Designing an antibody against a Bacteroidales peptidase

The target is a peptidase from Bacteroidales, possibly just one domain of it.

Target sequence: MFVMAKYLWKVDVVKNAGQLVKGMTVEIIMENTSAKPQAKHIIEAIKNKYGVTVSSCHCTTSNFNFQKLS

Starting antibody Fv, numbered sequentially along each chain: VH: EVQLQQSGTVLARPGASVKMSCEASGYTFFNFRFHWVKQRPGQGLEWIGAINVAFGTASYIQKFKGKAKLTAVTSTTSVYMELSSLTNEDSAVYYCTLDEGPNSNTYWGQGTLVTVSA VL: EIVLTQSPVTLSVTPGDSVSLSCRASRDVILILHWFQQTSHESPRLLIKYAHIPVSGIPSRFSGSGSGTDFTLSINSVETEDFGMYFCQQELSTTYTFGGGTKLEIK

Predicted complex (target, then binder):
């Protein structure tokens, strides 16, 4: 009965902050929620794609552009 | 108007190594991840790997681990790929590309021809 | 490694025909599938991102559809400059892959 709803987001870094570099882009899959990605999802995605660890204190909403693709 | 300028044609012998470059210009601050792509004559595209210029971190498809080594120089926005233990299978055009967030376009260099012959 | 299988290998058409090119992924890539064009002697260029989003400046005759494992690039009314190679690419995993390509050639 349970169906996994998947929402694809494109998150672009638009402002340098700590280890965040303007121009970084990640694709994030949010499961069973239509909420936009939070700091923990962004940090994990950046680690996976770019191999760097970003502090949550730099993951304020204004540092990103969020685009829901699904 | 981002431009990627790649280094020139390389003629090499089997067993040697070659190092090629890709330099970006004409952008403001969106240069952080370069990809390298191989294309043998008359054949399709193969993704080799990518490197984050800011941190020098690289990832590779399994086929190219140990064959290709990516490095970057942040101050000049230049990236390099070294191919080792060259064989005839390495003869190809090698492209660098840049794909950045707000600029949804992919920018490609003109390609570097590598010819490996005995 | 995610394998992308493109079909047909070659597609021969007359200018003005409408065509569909297929890309099938070995696993669910959701919408993280892109289409590239490579016409004679040029570097590839990006046409469609995320299965269906055209890149700025791409002619409106190009469109993409599909999700998951089955994707289609459509060209409505092929023009002479469209002949060449078409590749799909996935970026779901940290190791990207391309399909083998479809050659669009004049009949």
């Amino acid at each position: 009965m349970f169906v996994m709803a998947k929402y694809l987001w494109k998150v672009d870094v638009v402002k340098n902050a700590g280890q965040l570099v303007k121009g970084m882009t990640v694709e994030i899959i949010m499961e069973n929620t239509s909420a936009k990605p939070q700091a923990k999802h962004i940090i994990e995605a950046i680690k996976n794609k770019y191999g760097v660890t970003v502090s949550s204190c730099h993951c304020t909403t204004s540092n990103f552009n969020f685009q829901k693709l699904s | 108007e981002v431009q990627l300028q790649q280094s020139g044609t390389v003629l090499a012998r089997p067993g040697a190594s070659v190092k090629m470059s890709c330099e970006a210009s004409g952008y403001t601050f969106f240069n952080f991840r370069f990809h390298w792509v191989k294309q043998r004559p008359g054949q399709g595209l193969e993704w080799i790997g990518a490197i984050n210029v800011a941190f020098g971190t690289a990832s590779y498809i399994q086929k190219f681990k140990g064959k290709a080594k990516l490095t970057a120089v942040t101050s000049t926005t230049s990236v390099y790929m070294e191919l080792s233990s060259l064989t005839n299978e390495d003869s190809a055009v090698y492209y660098c590309t840049l794909d950045e967030g707000p600029n949804s376009n992919t920018y490609w260099g003109q390609g570097t021809l590598v010819t490996v012959s005995a | 490694e995610i394998v992308l299988t493109q079909s047909p290998v070659t597609l021969s058409v007359t200018p003005g025909d409408s065509v569909s090119l297929s890309c099938r992924a070995s696993r669910d890539v959701i919408l993280i599938l892109h289409w590239f064009q490579q016409t004679s002697h040029e570097s590839p260029r990006l046409l469609i991102k995320y299965a269906h989003i055209p890149v700025s400046g791409i002619p409106s005759r190009f469109s993409g559809s599909g999700s998951g494992t089955d994707f289609t690039l459509s060209i409505n009314s092929v023009e002479t400059e469209d002949f060449g190679m078409y590749f799909c690419q996935q970026e779901l995993s940290t190791t990207y892959t391309f399909g083998g390509g479809t050659k669009l050639e004049i009949k």

All structures and binding effects described here are predicted by computer rather than measured in a laboratory.

Problem: What happens with glutamate in place of heavy Gly101, in CDR-H3?

Solution: Predicted binding hardly changes. Glycine's backbone hydrogen bond to target Thr25 gives way to contact with that residue and a salt bridge to target Lys10, which also gains a hydrogen bond from heavy Ser104. Repulsion from nearby target Asp12 may cancel these gains. The starting design remains the current lead.

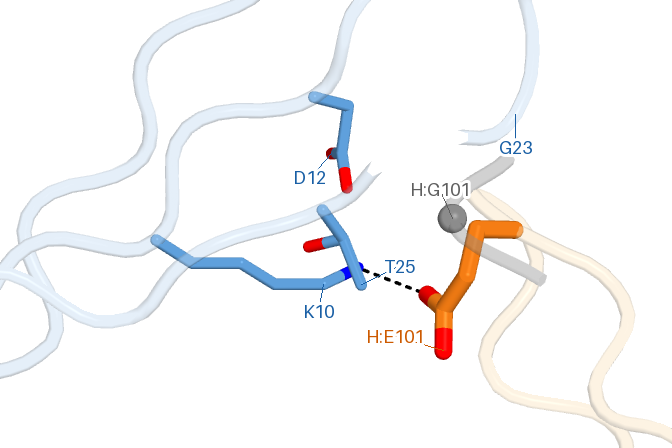
Glutamate in place of heavy Gly101 near target Lys10, Asp12 and Thr25, with the old residue gray, the new one orange and the target blue. Throughout, dashed lines are the polar contacts of just the one model drawn; the description keeps to bonds found in a majority of the models.

Problem: How does threonine fare in place of light Leu31, in CDR-L1?

Solution: The variant is predicted to bind worse, and no reliable binding pose emerges. Leucine only grazes target Leu8, Leu69 and Ser70, so its contacts explain little.

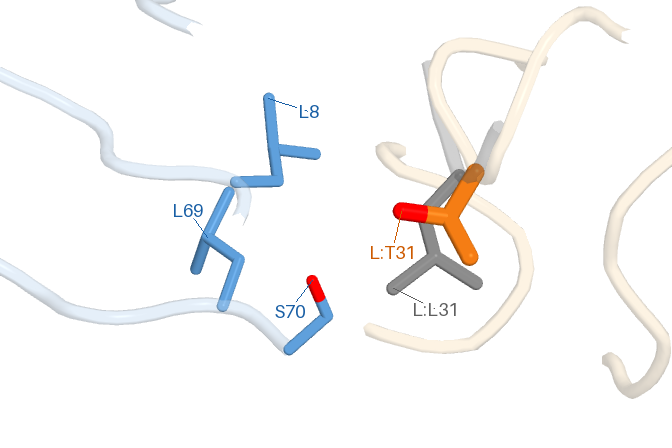
Threonine in place of light Leu31, with target Leu8, Leu69 and Ser70.

Problem: What about isoleucine in place of heavy Phe30, in CDR-H1?

Solution: Predicted binding stays level. Phenylalanine rests against target Lys22, while isoleucine makes no lasting contact, suggesting that the ring contributes little.

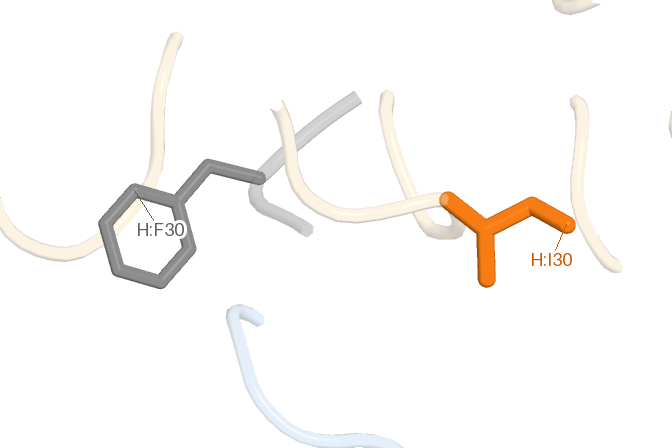
Isoleucine in place of heavy Phe30, with the old binder overlaid on the new pose.

Problem: The next step puts isoleucine in place of heavy Phe55, in CDR-H2. What follows?

Solution: Binding is expected to be similar. The ring covers hydrophobic target Val21, Met24 and Val52, whereas isoleucine touches target Gly51. Neighbors may compensate: heavy Phe32 reaches target Val21, and heavy Asn52 replaces heavy Thr57 in hydrogen bonding to the backbone of target Tyr50.

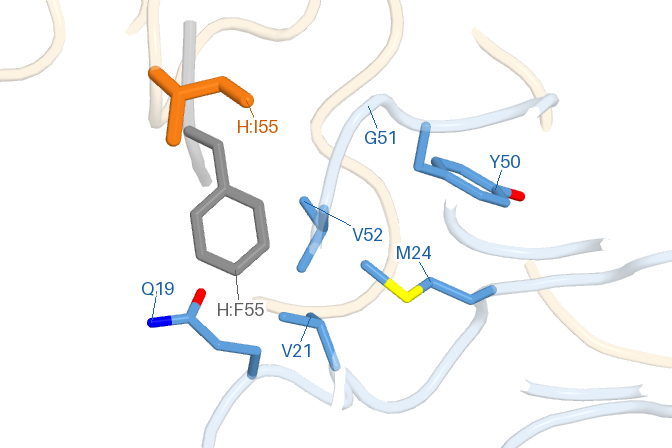
Isoleucine in place of heavy Phe55, with target Val21, Met24, Gly51 and Val52.

Problem: What does lysine do in place of heavy Phe30?

Solution: It leaves predicted binding about the same. The contact with target Lys22 disappears and nothing steady replaces it. This position seems to tolerate quite different chemistries.

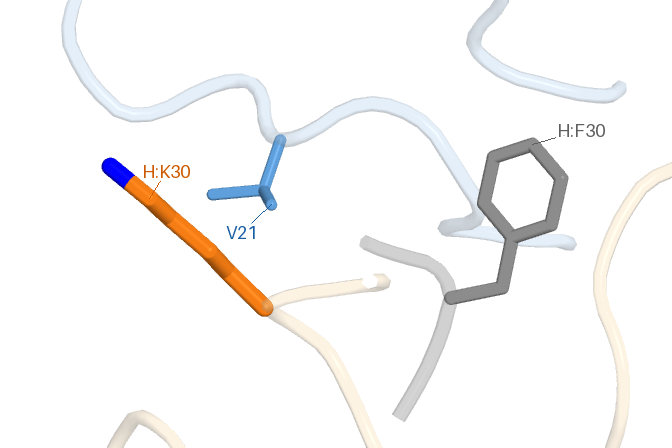
Lysine in place of heavy Phe30 near target Val21, with the old binder overlaid on the new pose.

Problem: What is the effect of arginine in place of light Tyr50, in CDR-L2?

Solution: This design is predicted to bind far worse and has no dependable pose. Tyrosine hydrogen bonds to target Glu27 and lies against both it and target Leu69. Arginine could in principle pair with the glutamate, but probably cannot reproduce the ring's fit.

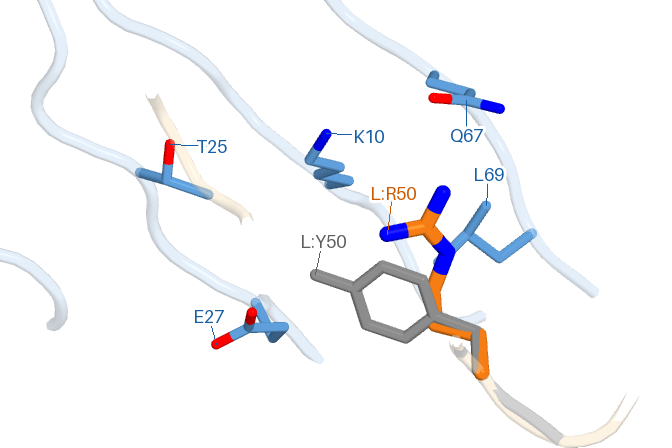
Arginine in place of light Tyr50, overlaid on the earlier pose, with target Lys10, Glu27 and Leu69.

Problem: How does the design respond to serine in place of heavy Asn31, in CDR-H1?

Solution: It is predicted to bind better. Asparagine has no consistent contact, but serine nestles against target Val21 and Met24, probably helping the loop settle onto this patch. The variant becomes the current lead.

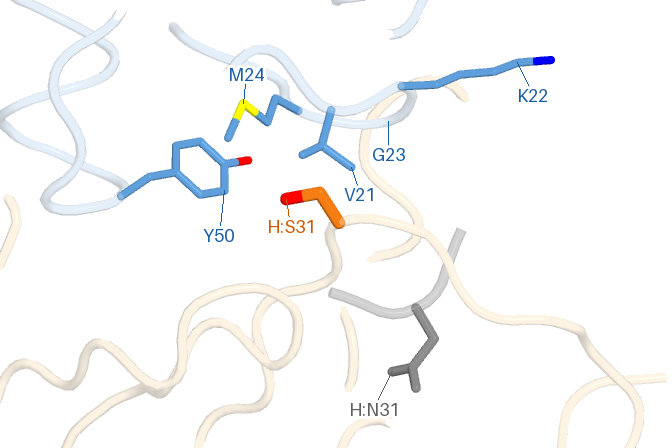
Serine in place of heavy Asn31 near target Val21 and Met24, with the old binder overlaid on the new pose.

Problem: What comes of valine in place of heavy Arg33, also in CDR-H1?

Solution: The prediction is for worse binding. Arginine lies along target Lys49 and Tyr50, despite sharing the lysine's charge, while valine scarcely reaches the lysine. Heavy Phe55 shifts from target Val21 to Tyr50, heavy Thr57 loses its hydrogen bond, and light Thr94 leaves target Asn48. Arginine's reach seems to outweigh the repulsion.

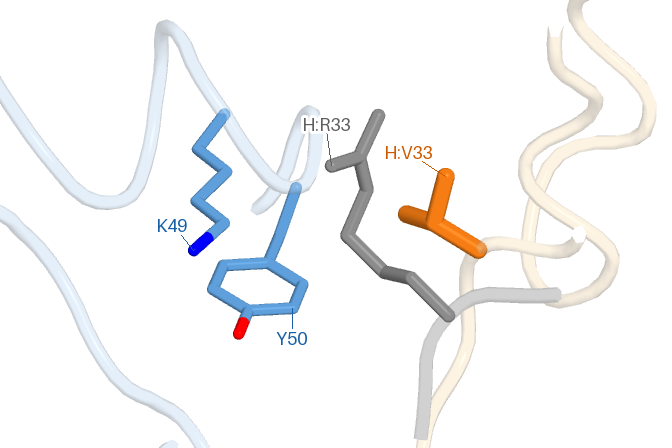
Valine in place of heavy Arg33, with target Lys49 and Tyr50.

Problem: What happens with tyrosine in place of light Asp28, in CDR-L1?

Solution: Far worse binding is predicted, with no trustworthy pose. Aspartate forms a salt bridge with target Lys6. A bulky, neutral ring cannot supply that charge pairing, which may explain the drop.

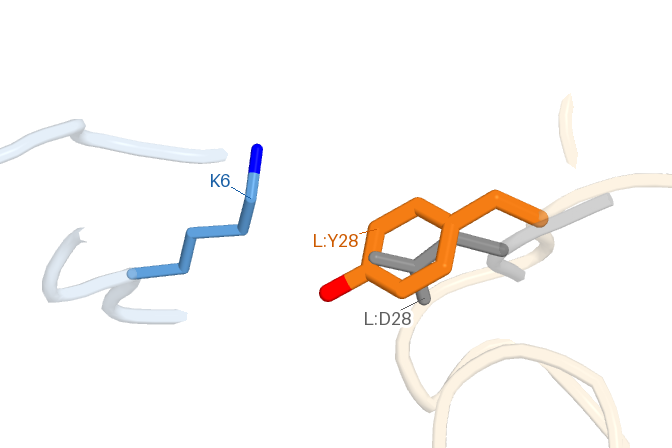
Tyrosine in place of light Asp28, with target Lys6.

Problem: With heavy Ser31 present, how does arginine fare in place of light Tyr50?

Solution: Again the variant is predicted to bind far worse, and its pose is uncertain. Here tyrosine touches target Lys10 as well as Glu27 and Leu69, and keeps its hydrogen bond. A positive charge beside that lysine may add to the cost of losing the ring.

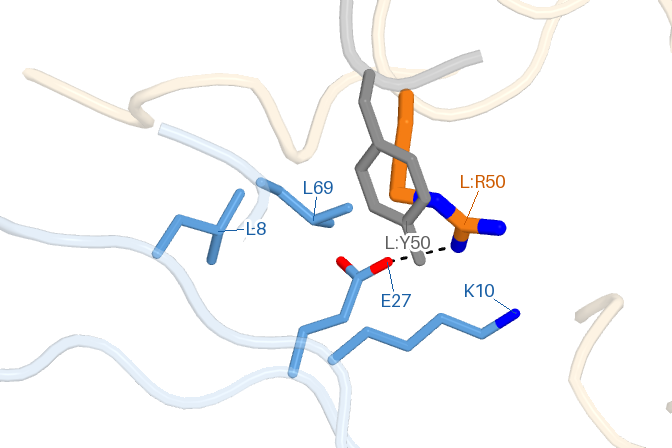
Arginine in place of light Tyr50, with target Leu8, Lys10, Glu27 and Leu69.

Problem: What about asparagine in place of light Leu31?

Solution: The result is far worse predicted binding and no convincing pose. Leucine's faint contacts with target Leu8, Leu69 and Ser70 hardly account for this. Since threonine is also more polar, hydrophobic bulk here may support the loop's shape.

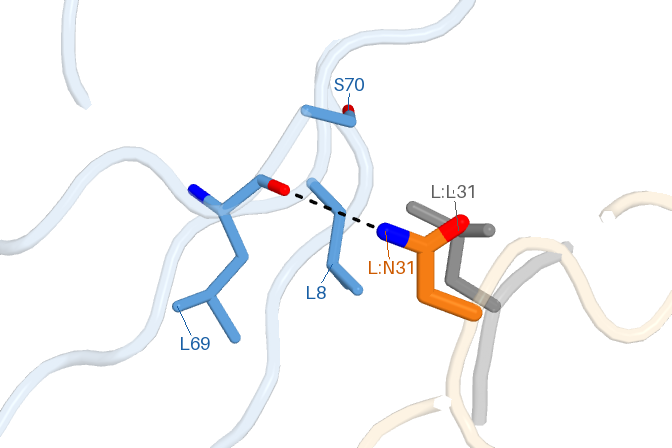
Asparagine in place of light Leu31, with target Leu8, Leu69 and Ser70.

Problem: This step puts valine in place of light Ile30, in CDR-L1. What is the effect?

Solution: The design is predicted to bind better and becomes the current lead. Isoleucine touches target Lys6 and Ile29, while valine, one carbon smaller, keeps only the hydrophobic contact with Ile29. It may fit more comfortably, though the contacts alone do not explain the gain.

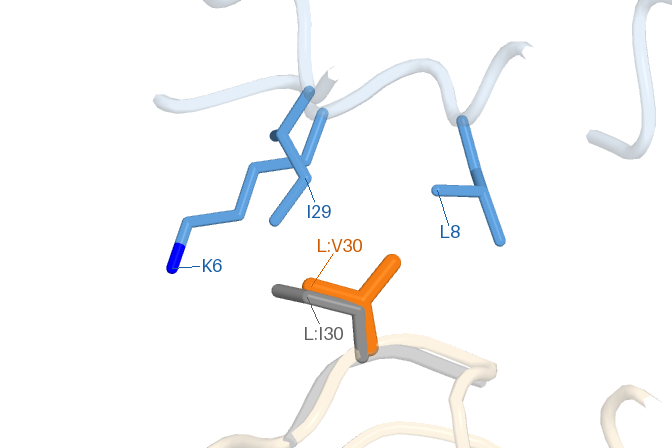
Valine in place of light Ile30, with target Lys6, Leu8 and Ile29.

Problem: What does phenylalanine do in place of heavy Ser31?

Solution: Predicted binding is essentially unchanged. Serine now touches target Val21, Gly23 and Met24 and hydrogen bonds to the target backbone from Lys22 to Met24. Phenylalanine gives up those bonds but keeps the packing and adds target Tyr50, which heavy Arg33 stops touching. The trade appears even, and serine stays.

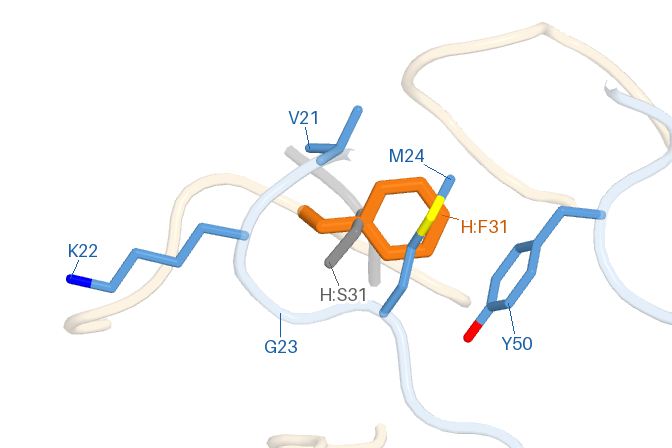
Phenylalanine in place of heavy Ser31, with target Val21 through Met24 and Tyr50.

Problem: How does tyrosine fare in place of heavy Thr57, in CDR-H2?

Solution: This variant is predicted to bind better. Threonine offers a hydrogen bond to the backbone of target Tyr50, whereas tyrosine spreads across target Lys49, Tyr50 and Gly51. Covering the end of this helix seems worth more than the bond, and the mutation joins the current lead.

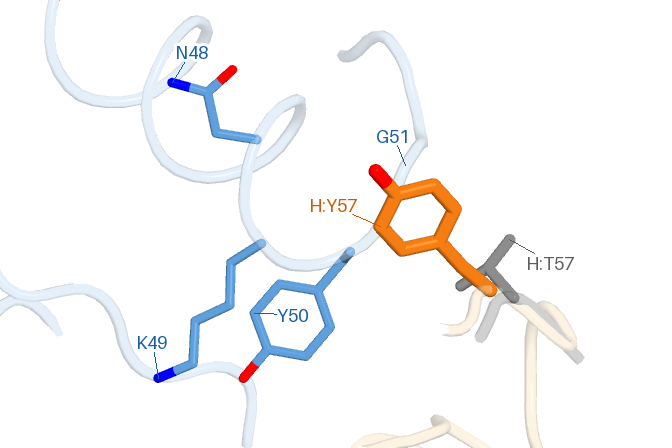
Tyrosine in place of heavy Thr57, with target Lys49, Tyr50 and Gly51.

Problem: What follows from leucine in place of heavy Ala54, in CDR-H2?

Solution: Predicted binding gets worse. Alanine makes no regular contact, while leucine reaches target Val21, and heavy Arg33 no longer has its charge near target Lys49. Both changes look helpful, so the contacts leave the loss unexplained.

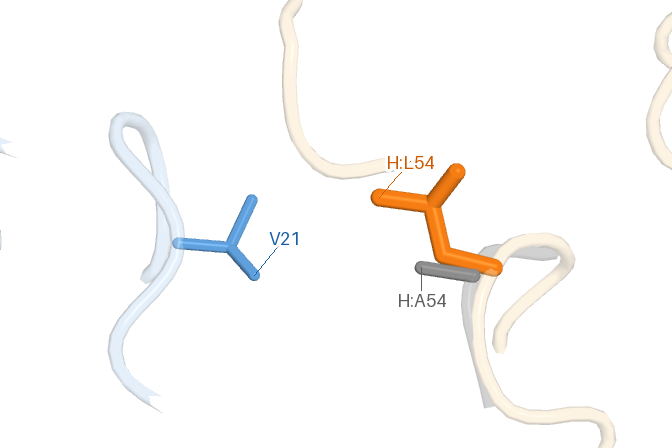
Leucine in place of heavy Ala54, with target Val21.

Problem: With light Val30 and heavy Tyr57 present, what does valine do in place of heavy Arg33?

Solution: The design is predicted to bind far worse. Valine retains arginine's contact with target Tyr50 but not with Lys49, and heavy Ser31 loses its hydrogen bonds to the backbone of target Lys22 and Met24. As before, the disturbance spreads, suggesting that arginine helps position its neighbors.

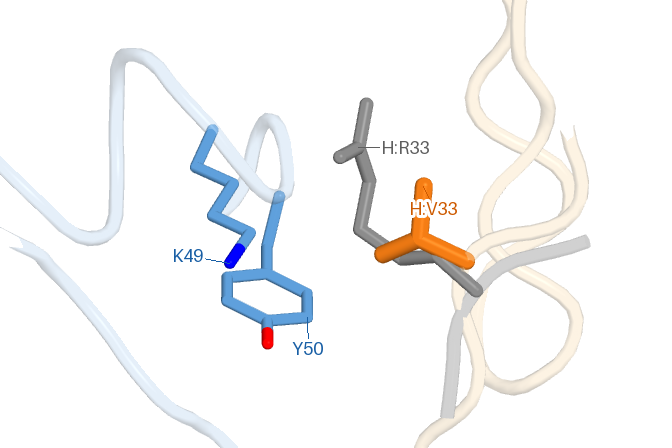
Valine in place of heavy Arg33, with target Lys49 and Tyr50.

Problem: What happens with tyrosine in place of heavy Gly101?

Solution: Worse binding is predicted. In the current lead, the backbones of heavy Gly101 and Pro102 hydrogen bond to target Lys10. Tyrosine touches target Asp12 and Gly23 but removes both bonds, although heavy Ser104 makes a new one to that lysine. Heavy Phe29 also leaves target Lys22, and heavy Ser31 leaves target Met24. The ring may displace the loops without the salt bridge that glutamate offers in return.

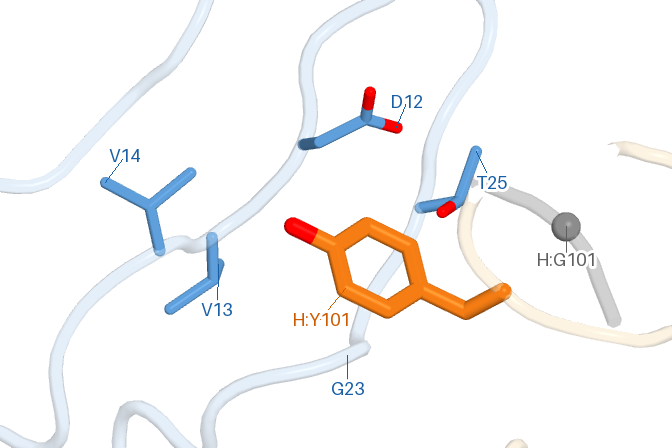
Tyrosine in place of heavy Gly101 near target Asp12, Gly23 and Thr25, with the old binder overlaid on the new pose.

The best design carries three mutations: serine in place of heavy Asn31, valine in place of light Ile30 and tyrosine in place of heavy Thr57. It is predicted to bind far better than the start, with a confidently modelled interface.

Final sequence: VH: EVQLQQSGTVLARPGASVKMSCEASGYTFFSFRFHWVKQRPGQGLEWIGAINVAFGYASYIQKFKGKAKLTAVTSTTSVYMELSSLTNEDSAVYYCTLDEGPNSNTYWGQGTLVTVSA VL: EIVLTQSPVTLSVTPGDSVSLSCRASRDVVLILHWFQQTSHESPRLLIKYAHIPVSGIPSRFSGSGSGTDFTLSINSVETEDFGMYFCQQELSTTYTFGGGTKLEIK

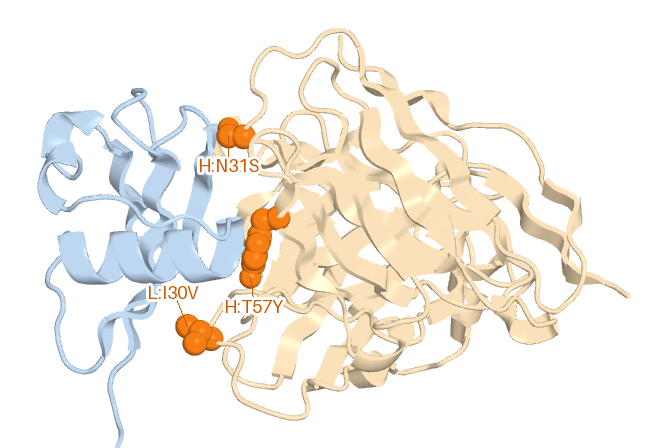
The final complex, with the target pale blue, the binder pale orange and the mutated side chains as orange spheres.

On the light chain, the predictions favor an acidic residue at 28 facing target Lys6, a compact valine at 30 against target Ile29, hydrophobic leucine at 31, and tyrosine at 50 against target Lys10, Glu27 and Leu69. On the heavy chain, they favor serine or phenylalanine at 31 against target Val21 and Met24, with a long arginine at 33 and an aromatic ring at 57 along target Lys49 and Tyr50. Heavy 30 and 55 tolerate the replacements tried, and heavy 101 accepts glycine or glutamate beside target Lys10.

The changes they disfavor are tyrosine at light 28, polar residues at light 31, arginine at light 50, valine at heavy 33, leucine at heavy 54 and tyrosine at heavy 101.